User: What chemical problem does a binder face on a site made mostly of β-strands, like this one on the puromycin-sensitive aminopeptidase of Anisakis simplex?

Target: MKDVKTLMSSWTKQMGFPLVSVQQTVDGNKRVLKLTQKRFIADGTADENNSVWQVPITASTSADPSVIKHRMLMKEREQEFVIEGVKPDEWLKVMM

Starting nanobody: QVQLQESGGGLVQSGGSLRLSCAASRNIRIFDTMGWYRQAPGNQRELVASIDKNGNTDYVDSVKGRFTISRDIAENTVYLQMNSLNPEDTAVYYCKGLQKYPTYGIAYWGKGTQVTVSS

This is the structural model for those sequences.
């Protein structure tokens, strides 16, 4: 991870933490992951600072469950990742 | 990080032409593939045309011979020239850029531009 300083700064210089939502769609032998993040605020008030974290995302598949095949970095409020080589009947486990 | 902004949509008579533009906020050479997709009400978003890093293009059969995808790297812009339009071409048109990494890709989408073809 070449920008470790920037990654670490997004966590150490921002109050709170991100709530990340994942929508997974099957597209043939591809998986489309639509990720969104927002600051977790227990009382539901708006995030006045428009906080965005750099969130490490990893994934493994049912074809090789013990192996993390995909290491991604979410850098934006909304981001779409495309993972190839996952059959429609396989699961994809996304970890963050 | 990357913003894609479409323009050039609108209302046009059947048989007419439109040229869509997709301006990128970064150098479009970062994209392994760029393309145009469209979505009519009640339908899934479908690929219309794509162009890769080498300039190779691909088109859905229904637009071959009528639409031309091109790019201007100096302007960071991808175009879709649409000729001989018919009402079935009515849709929201989206620009997409795909940036590939060794084990995944990142897709960037514009917000879309409406194209309406009247008979």
């Amino acid at each position: 991870m070449k920008d470790v300083k920037t990654l670490m700064s997004s966590w150490t210089k921002q109050m709170g933490f991100p709530l990340v939502s994942v929508q997974q769609t099957v597209d043939g032998n591809k998986r489309v992951l639509k990720l969104t993040q927002k600051r977790f605020i227990a009382d539901g008030t708006a995030d006045e600072n428009n906080s965005v974290w750099q969130v490490p995302i990893t994934a493994s598949t049912s074809a090789d469950p013990s192996v993390i095949k995909h290491r991604m970095l979410m850098k934006e409020r909304e981001q779409e990742f495309v993972i190839e080589g996952v059959k429609p009947d396989e699961w994809l486990k996304v970890m963050m | 990080q990357v913003q894609l902004q479409e323009s050039g949509g609108g209302l046009v008579q059947s048989g007419g032409s439109l040229r869509l533009s997709c301006a990128a906020s970064r150098n479009i050479r970062i994209f392994d593939t760029m393309g145009w997709y469209r979505q009519a009400p009640g339908n899934q978003r479908e690929l219309v045309a794509s162009i890769d890093k080498n300039g190779n293009t691909d088109y859905v059969d229904s637009v071959k011979g009528r639409f031309t995808i091109s790019r201007d790297i100096a302007e960071n812009t991808v175009y879709l020239q649409m000729n001989s339009l018919n009402p079935e071409d009515t849709a929201v048109y989206y620009c997409k850029g795909l940036q590939k990494y060794p084990t995944y890709g990142i897709a960037y989408w514009g917000k879309g531009t409406q194209v309406t073809v009247s008979s």

Expert: Exposed strands offer backbone groups to hydrogen-bond with, set among both greasy and charged side chains. A binder has to repay the cost of stripping water from the polar groups while fitting against the nonpolar ones. All structures and binding effects here are computed, and none is measured. Numbering runs sequentially along each chain, with no antibody scheme.

The starting nanobody mainly uses its CDR3 loop. Its Gly105 and Ala107 pair backbone to backbone with target Val82 and Glu80, while its Tyr104 and Ile106 lie against target Phe81. Each step is compared with the baseline, the best design so far.

User: What happens with K100D and Y108H, both in CDR3?

Expert: The pair is predicted to destabilize the complex severely, and no reliable pose emerges. Binder Lys100 forms a salt bridge with target Glu84, so aspartate may turn attraction into repulsion. Binder Tyr108 only grazes target Glu76 and Gln79, but its share of the loss cannot be separated.

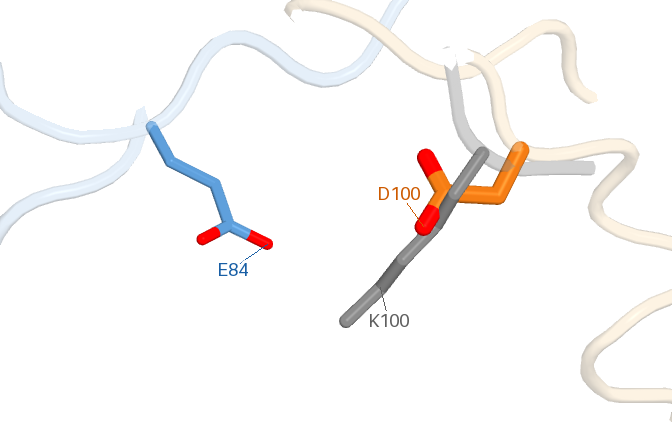
K100D near target Glu84, with the old side chain gray, the new one orange and target residues blue. Here and below, any dashes link polar atoms that lie close in one sampled model; the discussion ignores those that don't recur across predictions.

User: And K100Y with I106Q?

Expert: This is a far poorer predicted binder, with no dependable placement. Tyrosine cannot supply the charge that pairs with target Glu84, and glutamine puts a polar amide where binder Ile106 meets target Phe81. Either could be costly.

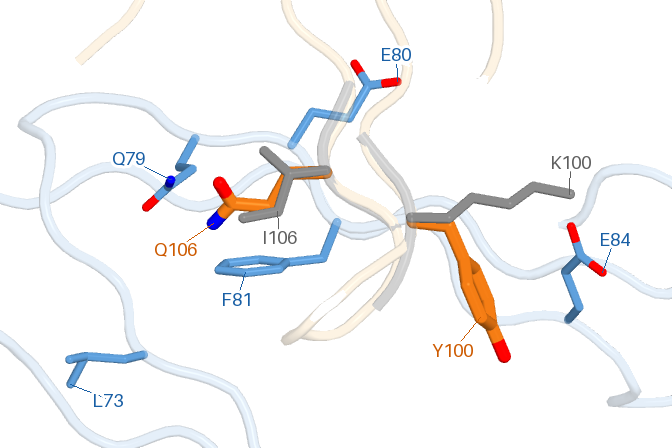
K100Y and I106Q laid onto the baseline pose, near target Phe81 and Glu84.

User: How about Y104P with I106Y?

Expert: The variant is predicted to bind much worse, and its pose is uncertain. Proline removes the ring that rests on target Met72 and Phe81 and constrains the backbone, while tyrosine is bulkier than isoleucine. Both of the binder's contacts with Phe81 are altered at once.

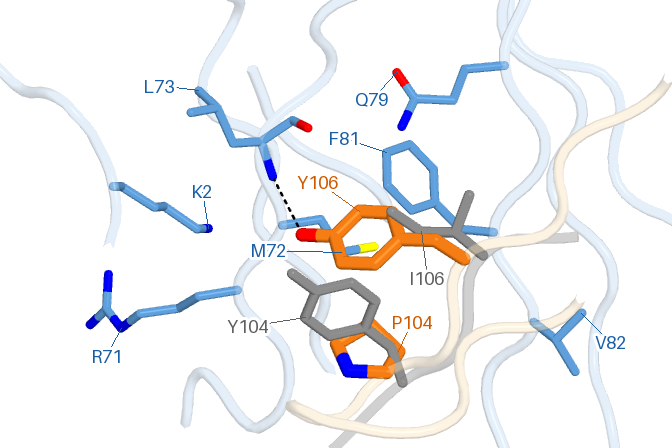
Y104P and I106Y with target Met72, Leu73 and Phe81.

User: What do I106F and A107R do?

Expert: They are predicted to impair binding greatly, leaving no trustworthy pose. Phenylalanine keeps binder position 106 nonpolar but may fit target Phe81 less well than isoleucine. Arginine could in principle complement target Glu80, which Ala107 touches, and this step alone cannot divide the blame.

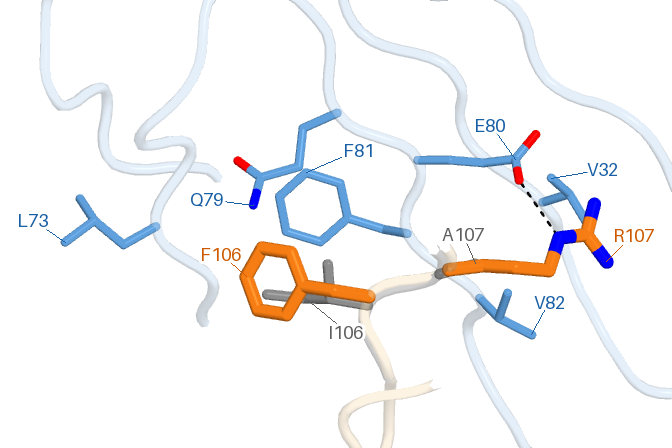
I106F and A107R with target Val32, Glu80, Phe81 and Val82.

User: What about Y104W with A107P?

Expert: Predicted binding is far worse, and the nanobody finds no clear position. Proline lacks an amide hydrogen, so it may disrupt the backbone pairing of binder residue 107 with target Glu80. Tryptophan could also be too large for the spot by target Met72 and Phe81.

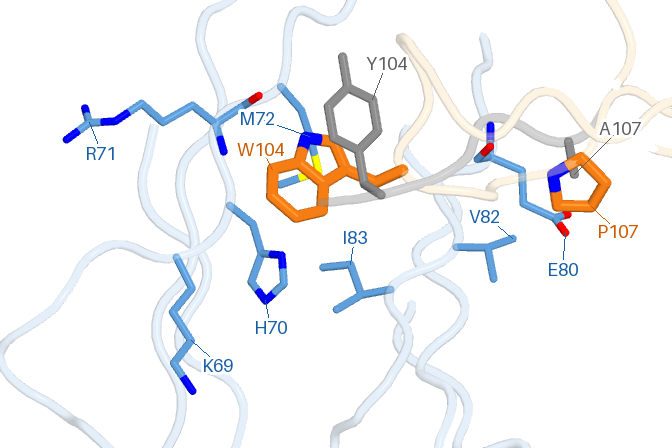
Y104W and A107P overlaid on the baseline pose, near target Met72 and Glu80.

User: And L98F with Y104R?

Expert: These changes are predicted to destabilize the complex heavily, with no credible pose. Leu98, in the binder's CDR3, touches target Val82, and phenylalanine adds bulk there. Arginine at 104 brings a charge to the nonpolar Met72 and Phe81 patch, a plausible mismatch.

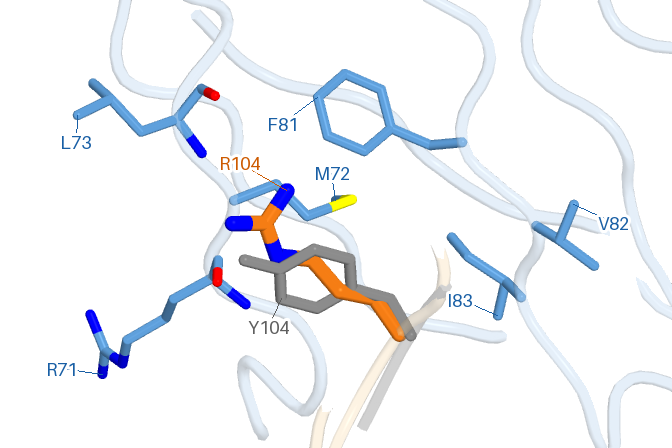
Y104R laid onto the baseline pose, near target Arg71, Met72 and Phe81.

User: How do Y104F and A107R fare?

Expert: They are predicted to improve binding, and both enter the baseline. Binder Phe104 still lies against target Met72 and Phe81, so those contacts need no hydroxyl. Binder Arg107 keeps the backbone bond to target Glu80, adds a salt bridge with it, and reaches target Val32 and Val82, which suits a long nonpolar stem ending in a charge. Binder Leu98 loses touch with Val82.

Neither change is isolated here, but arginine is evidently acceptable, which casts suspicion on I106F in the earlier pairing.

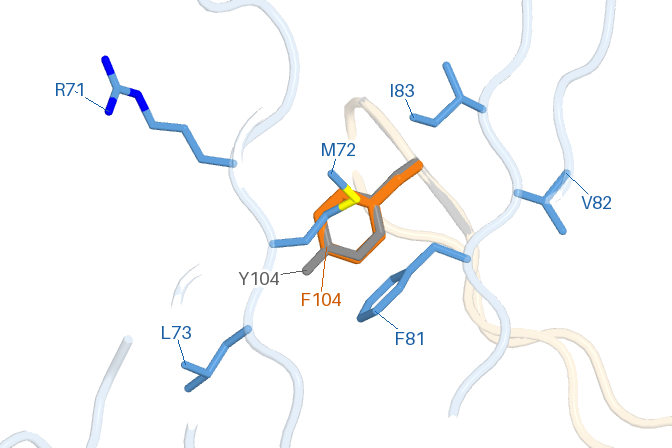
Y104F with target Arg71, Met72 and Phe81.

User: From that baseline, what do T103N and F104T give?

Expert: A much poorer predicted binder. In CDR3, Asn103 keeps threonine's hydrogen bond through the backbone to target His70 and adds backbone pairing with target Glu84. Thr104 bonds to the backbone of target Val82 but gives up the ring's contacts with Met72 and Phe81. The new polar bonds apparently cannot make up for that nonpolar surface.

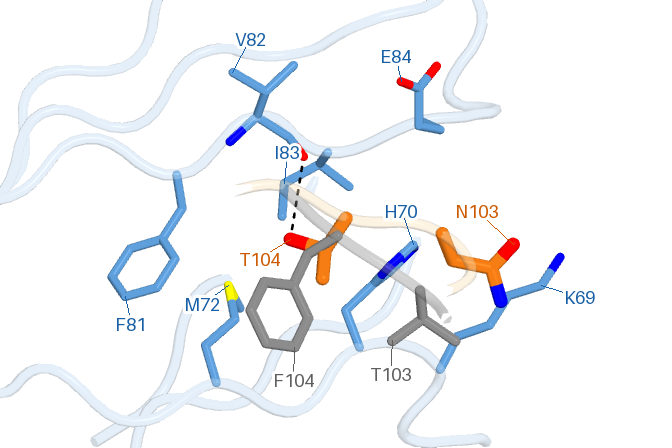
T103N and F104T with target His70, Met72, Phe81, Val82 and Glu84.

User: What if T103N comes with Y108P?

Expert: That variant is predicted to bind far worse, without a settled pose. Binder Tyr108 makes little contact, but proline there could distort the backbone next to Arg107. Asn103 appears in both of these poor variants, so it may contribute too.

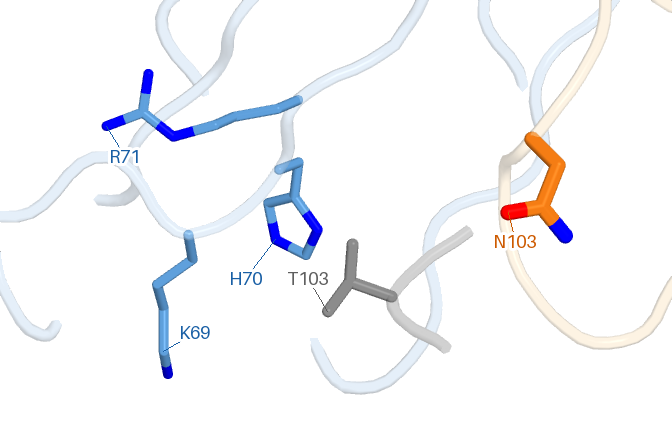
T103N overlaid on the baseline pose, near target Lys69, His70 and Arg71.

User: And F104Q with Y108E?

Expert: They are predicted to impair binding sharply, and no pose can be trusted. Glutamine replaces the ring on target Met72 and Phe81 with a polar group, while glutamate brings negative charge near target Glu76. Both look chemically unfavorable.

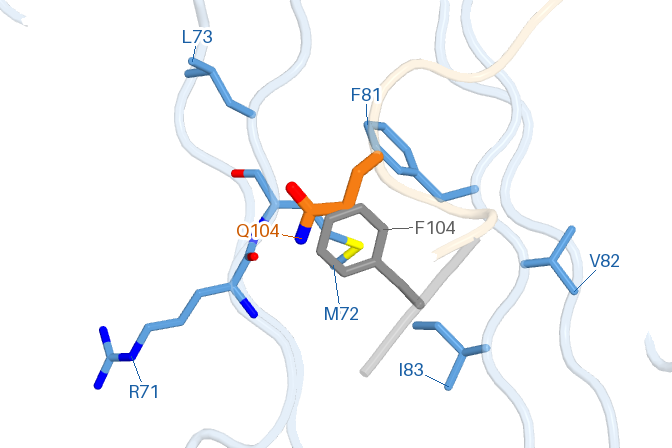
F104Q laid onto the baseline pose, near target Met72 and Phe81.

User: What about F104E with R107F?

Expert: The complex is predicted to be strongly destabilized, with its arrangement unresolved. Glutamate puts a charge at the target's nonpolar patch, and phenylalanine at binder position 107 cannot form the salt bridge with target Glu80. The ring probably cannot simply move along the loop.

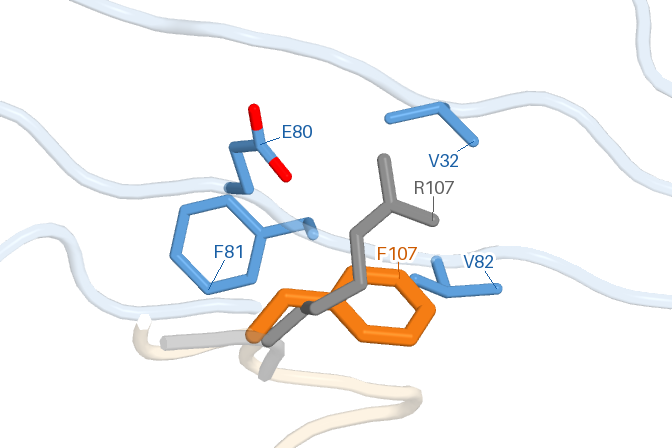
R107F overlaid on the baseline pose, near target Val32, Glu80 and Val82.

User: How do T103F and G105L turn out?

Expert: This design is predicted to bind much worse and has no reliable placement. Both changes add bulk close to the target's backbone, where binder Thr103 meets His70 and binder Gly105 pairs with Val82. Crowding is a possible cause.

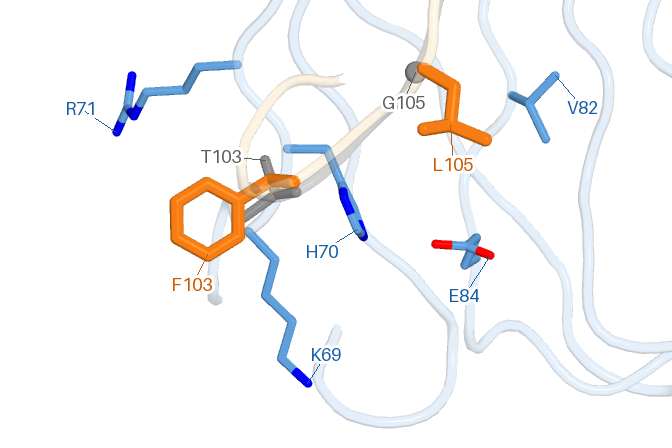
T103F and G105L with target Lys69, His70 and Val82.

User: And F31P with G105S?

Expert: This is a better predicted binder, and it becomes the baseline. Ser105 keeps the backbone bond to target Val82 and, being less flexible than glycine, may favor a strand shape. Binder position 31, in CDR1, makes no lasting target contact before or after. Framework Trp109 loses its hydrogen bond to target Glu80, so the contacts do not explain the gain.

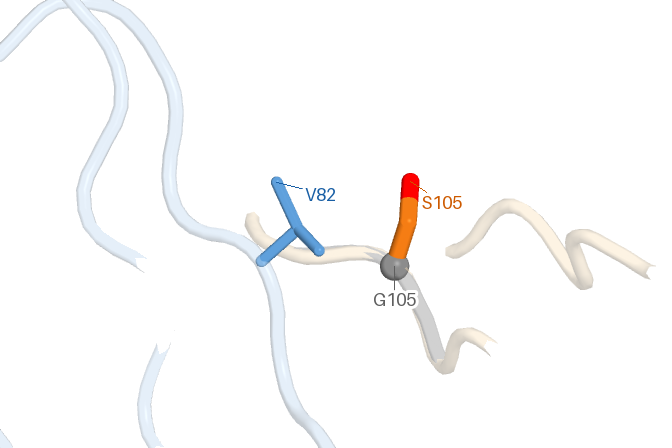
G105S beside target Val82.

User: What comes of Q99L with T103S?

Expert: The pair is predicted to stabilize the complex, and both are carried forward. Ser103 keeps threonine's hydrogen bonds with the target's Lys69 backbone and His70, though it no longer nestles against His70. Binder position 99, in CDR3, has no persistent target contact either way.

Elsewhere, binder Phe104 now reaches target Arg71, and binder Tyr108 rests on target Glu76 and hydrogen-bonds to it. The loop may be seated better, though either change could be responsible.

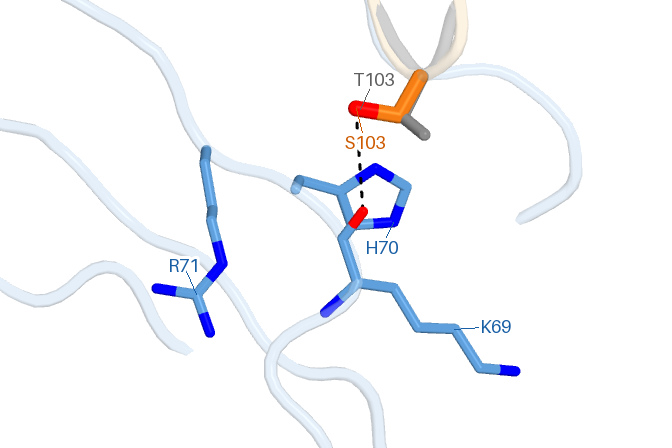
T103S with target Lys69, His70 and Arg71.

User: What do S105G and R107I do?

Expert: They are predicted to impair binding. The backbone bonds to target Val82 and Glu80 survive, and binder Ile107 still touches both residues. However, the salt bridge and the Val32 contact disappear, and binder Tyr108 no longer leans on target Glu76. Losing arginine is a likely cost, and glycine's flexibility may add to it.

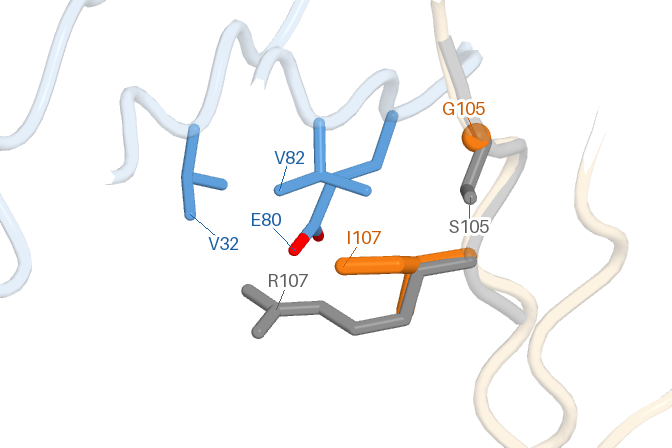
S105G and R107I with target Val32, Glu80 and Val82.

User: And S103R with R107I?

Expert: This variant is a far poorer predicted binder. Ile107 again lacks the salt bridge and the Val32 contact. Arg103 trades serine's bonds with target Lys69 and His70 for backbone pairing with target Glu84. Binder Phe104 shifts from target Arg71 to Ile83, Tyr108 loses its hydrogen bond to Glu76, and Trp109 regains one to Glu80.

The drop exceeds that of the previous step, suggesting that arginine is a poor fit at 103, perhaps too long or too positive beside target Lys69 and Arg71.

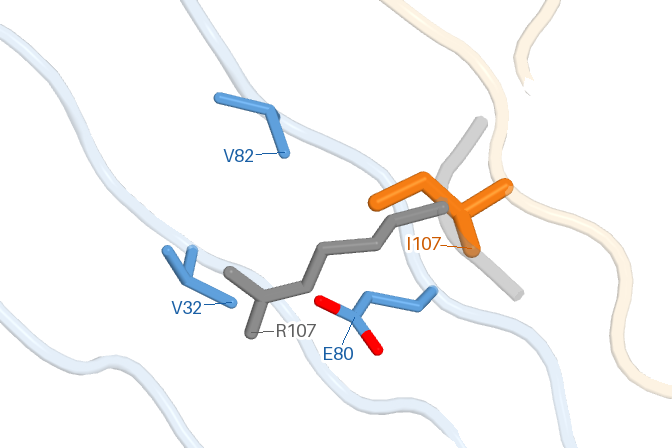
R107I with target Val32, Glu80 and Val82.

User: Which design is best overall?

Expert: It is the one carrying F31P, Q99L, T103S, Y104F, G105S and A107R. It is predicted to bind far better than the start, and its modelled interface is confident.

Final nanobody: QVQLQESGGGLVQSGGSLRLSCAASRNIRIPDTMGWYRQAPGNQRELVASIDKNGNTDYVDSVKGRFTISRDIAENTVYLQMNSLNPEDTAVYYCKGLLKYPSFSIRYWGKGTQVTVSS

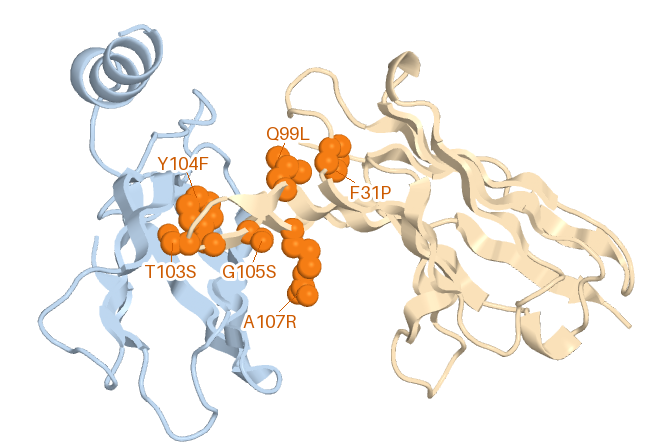
The final complex, with the target pale blue, the binder pale orange and side chains that differ from the start as orange spheres.

User: So what does this target want from a binder?

Expert: The predictions favor a CDR3 whose residues 103 to 108 carry the interface, with 105 and 107 pairing backbone to backbone with target Val82 and Glu80.

On the binder, they favor a small hydroxyl side chain at 103, by target Lys69 and His70, and phenylalanine at 104, against Arg71, Met72 and Phe81. They also favor a small residue such as serine at 105, isoleucine at 106 against Phe81, and arginine at 107 to pair with Glu80 and cover Val32 and Val82. Tyr108 and framework Gln3 both hydrogen-bond to target Glu76.

They disfavor polar or charged replacements for the ring at 104, bulk at 103 and 105, proline at 104, 107 or 108, and replacing Ile106 or Arg107. Variants lacking Lys100 also fare poorly, although its salt bridge is not among the final contacts. Because every change comes paired with another, these preferences remain inferences.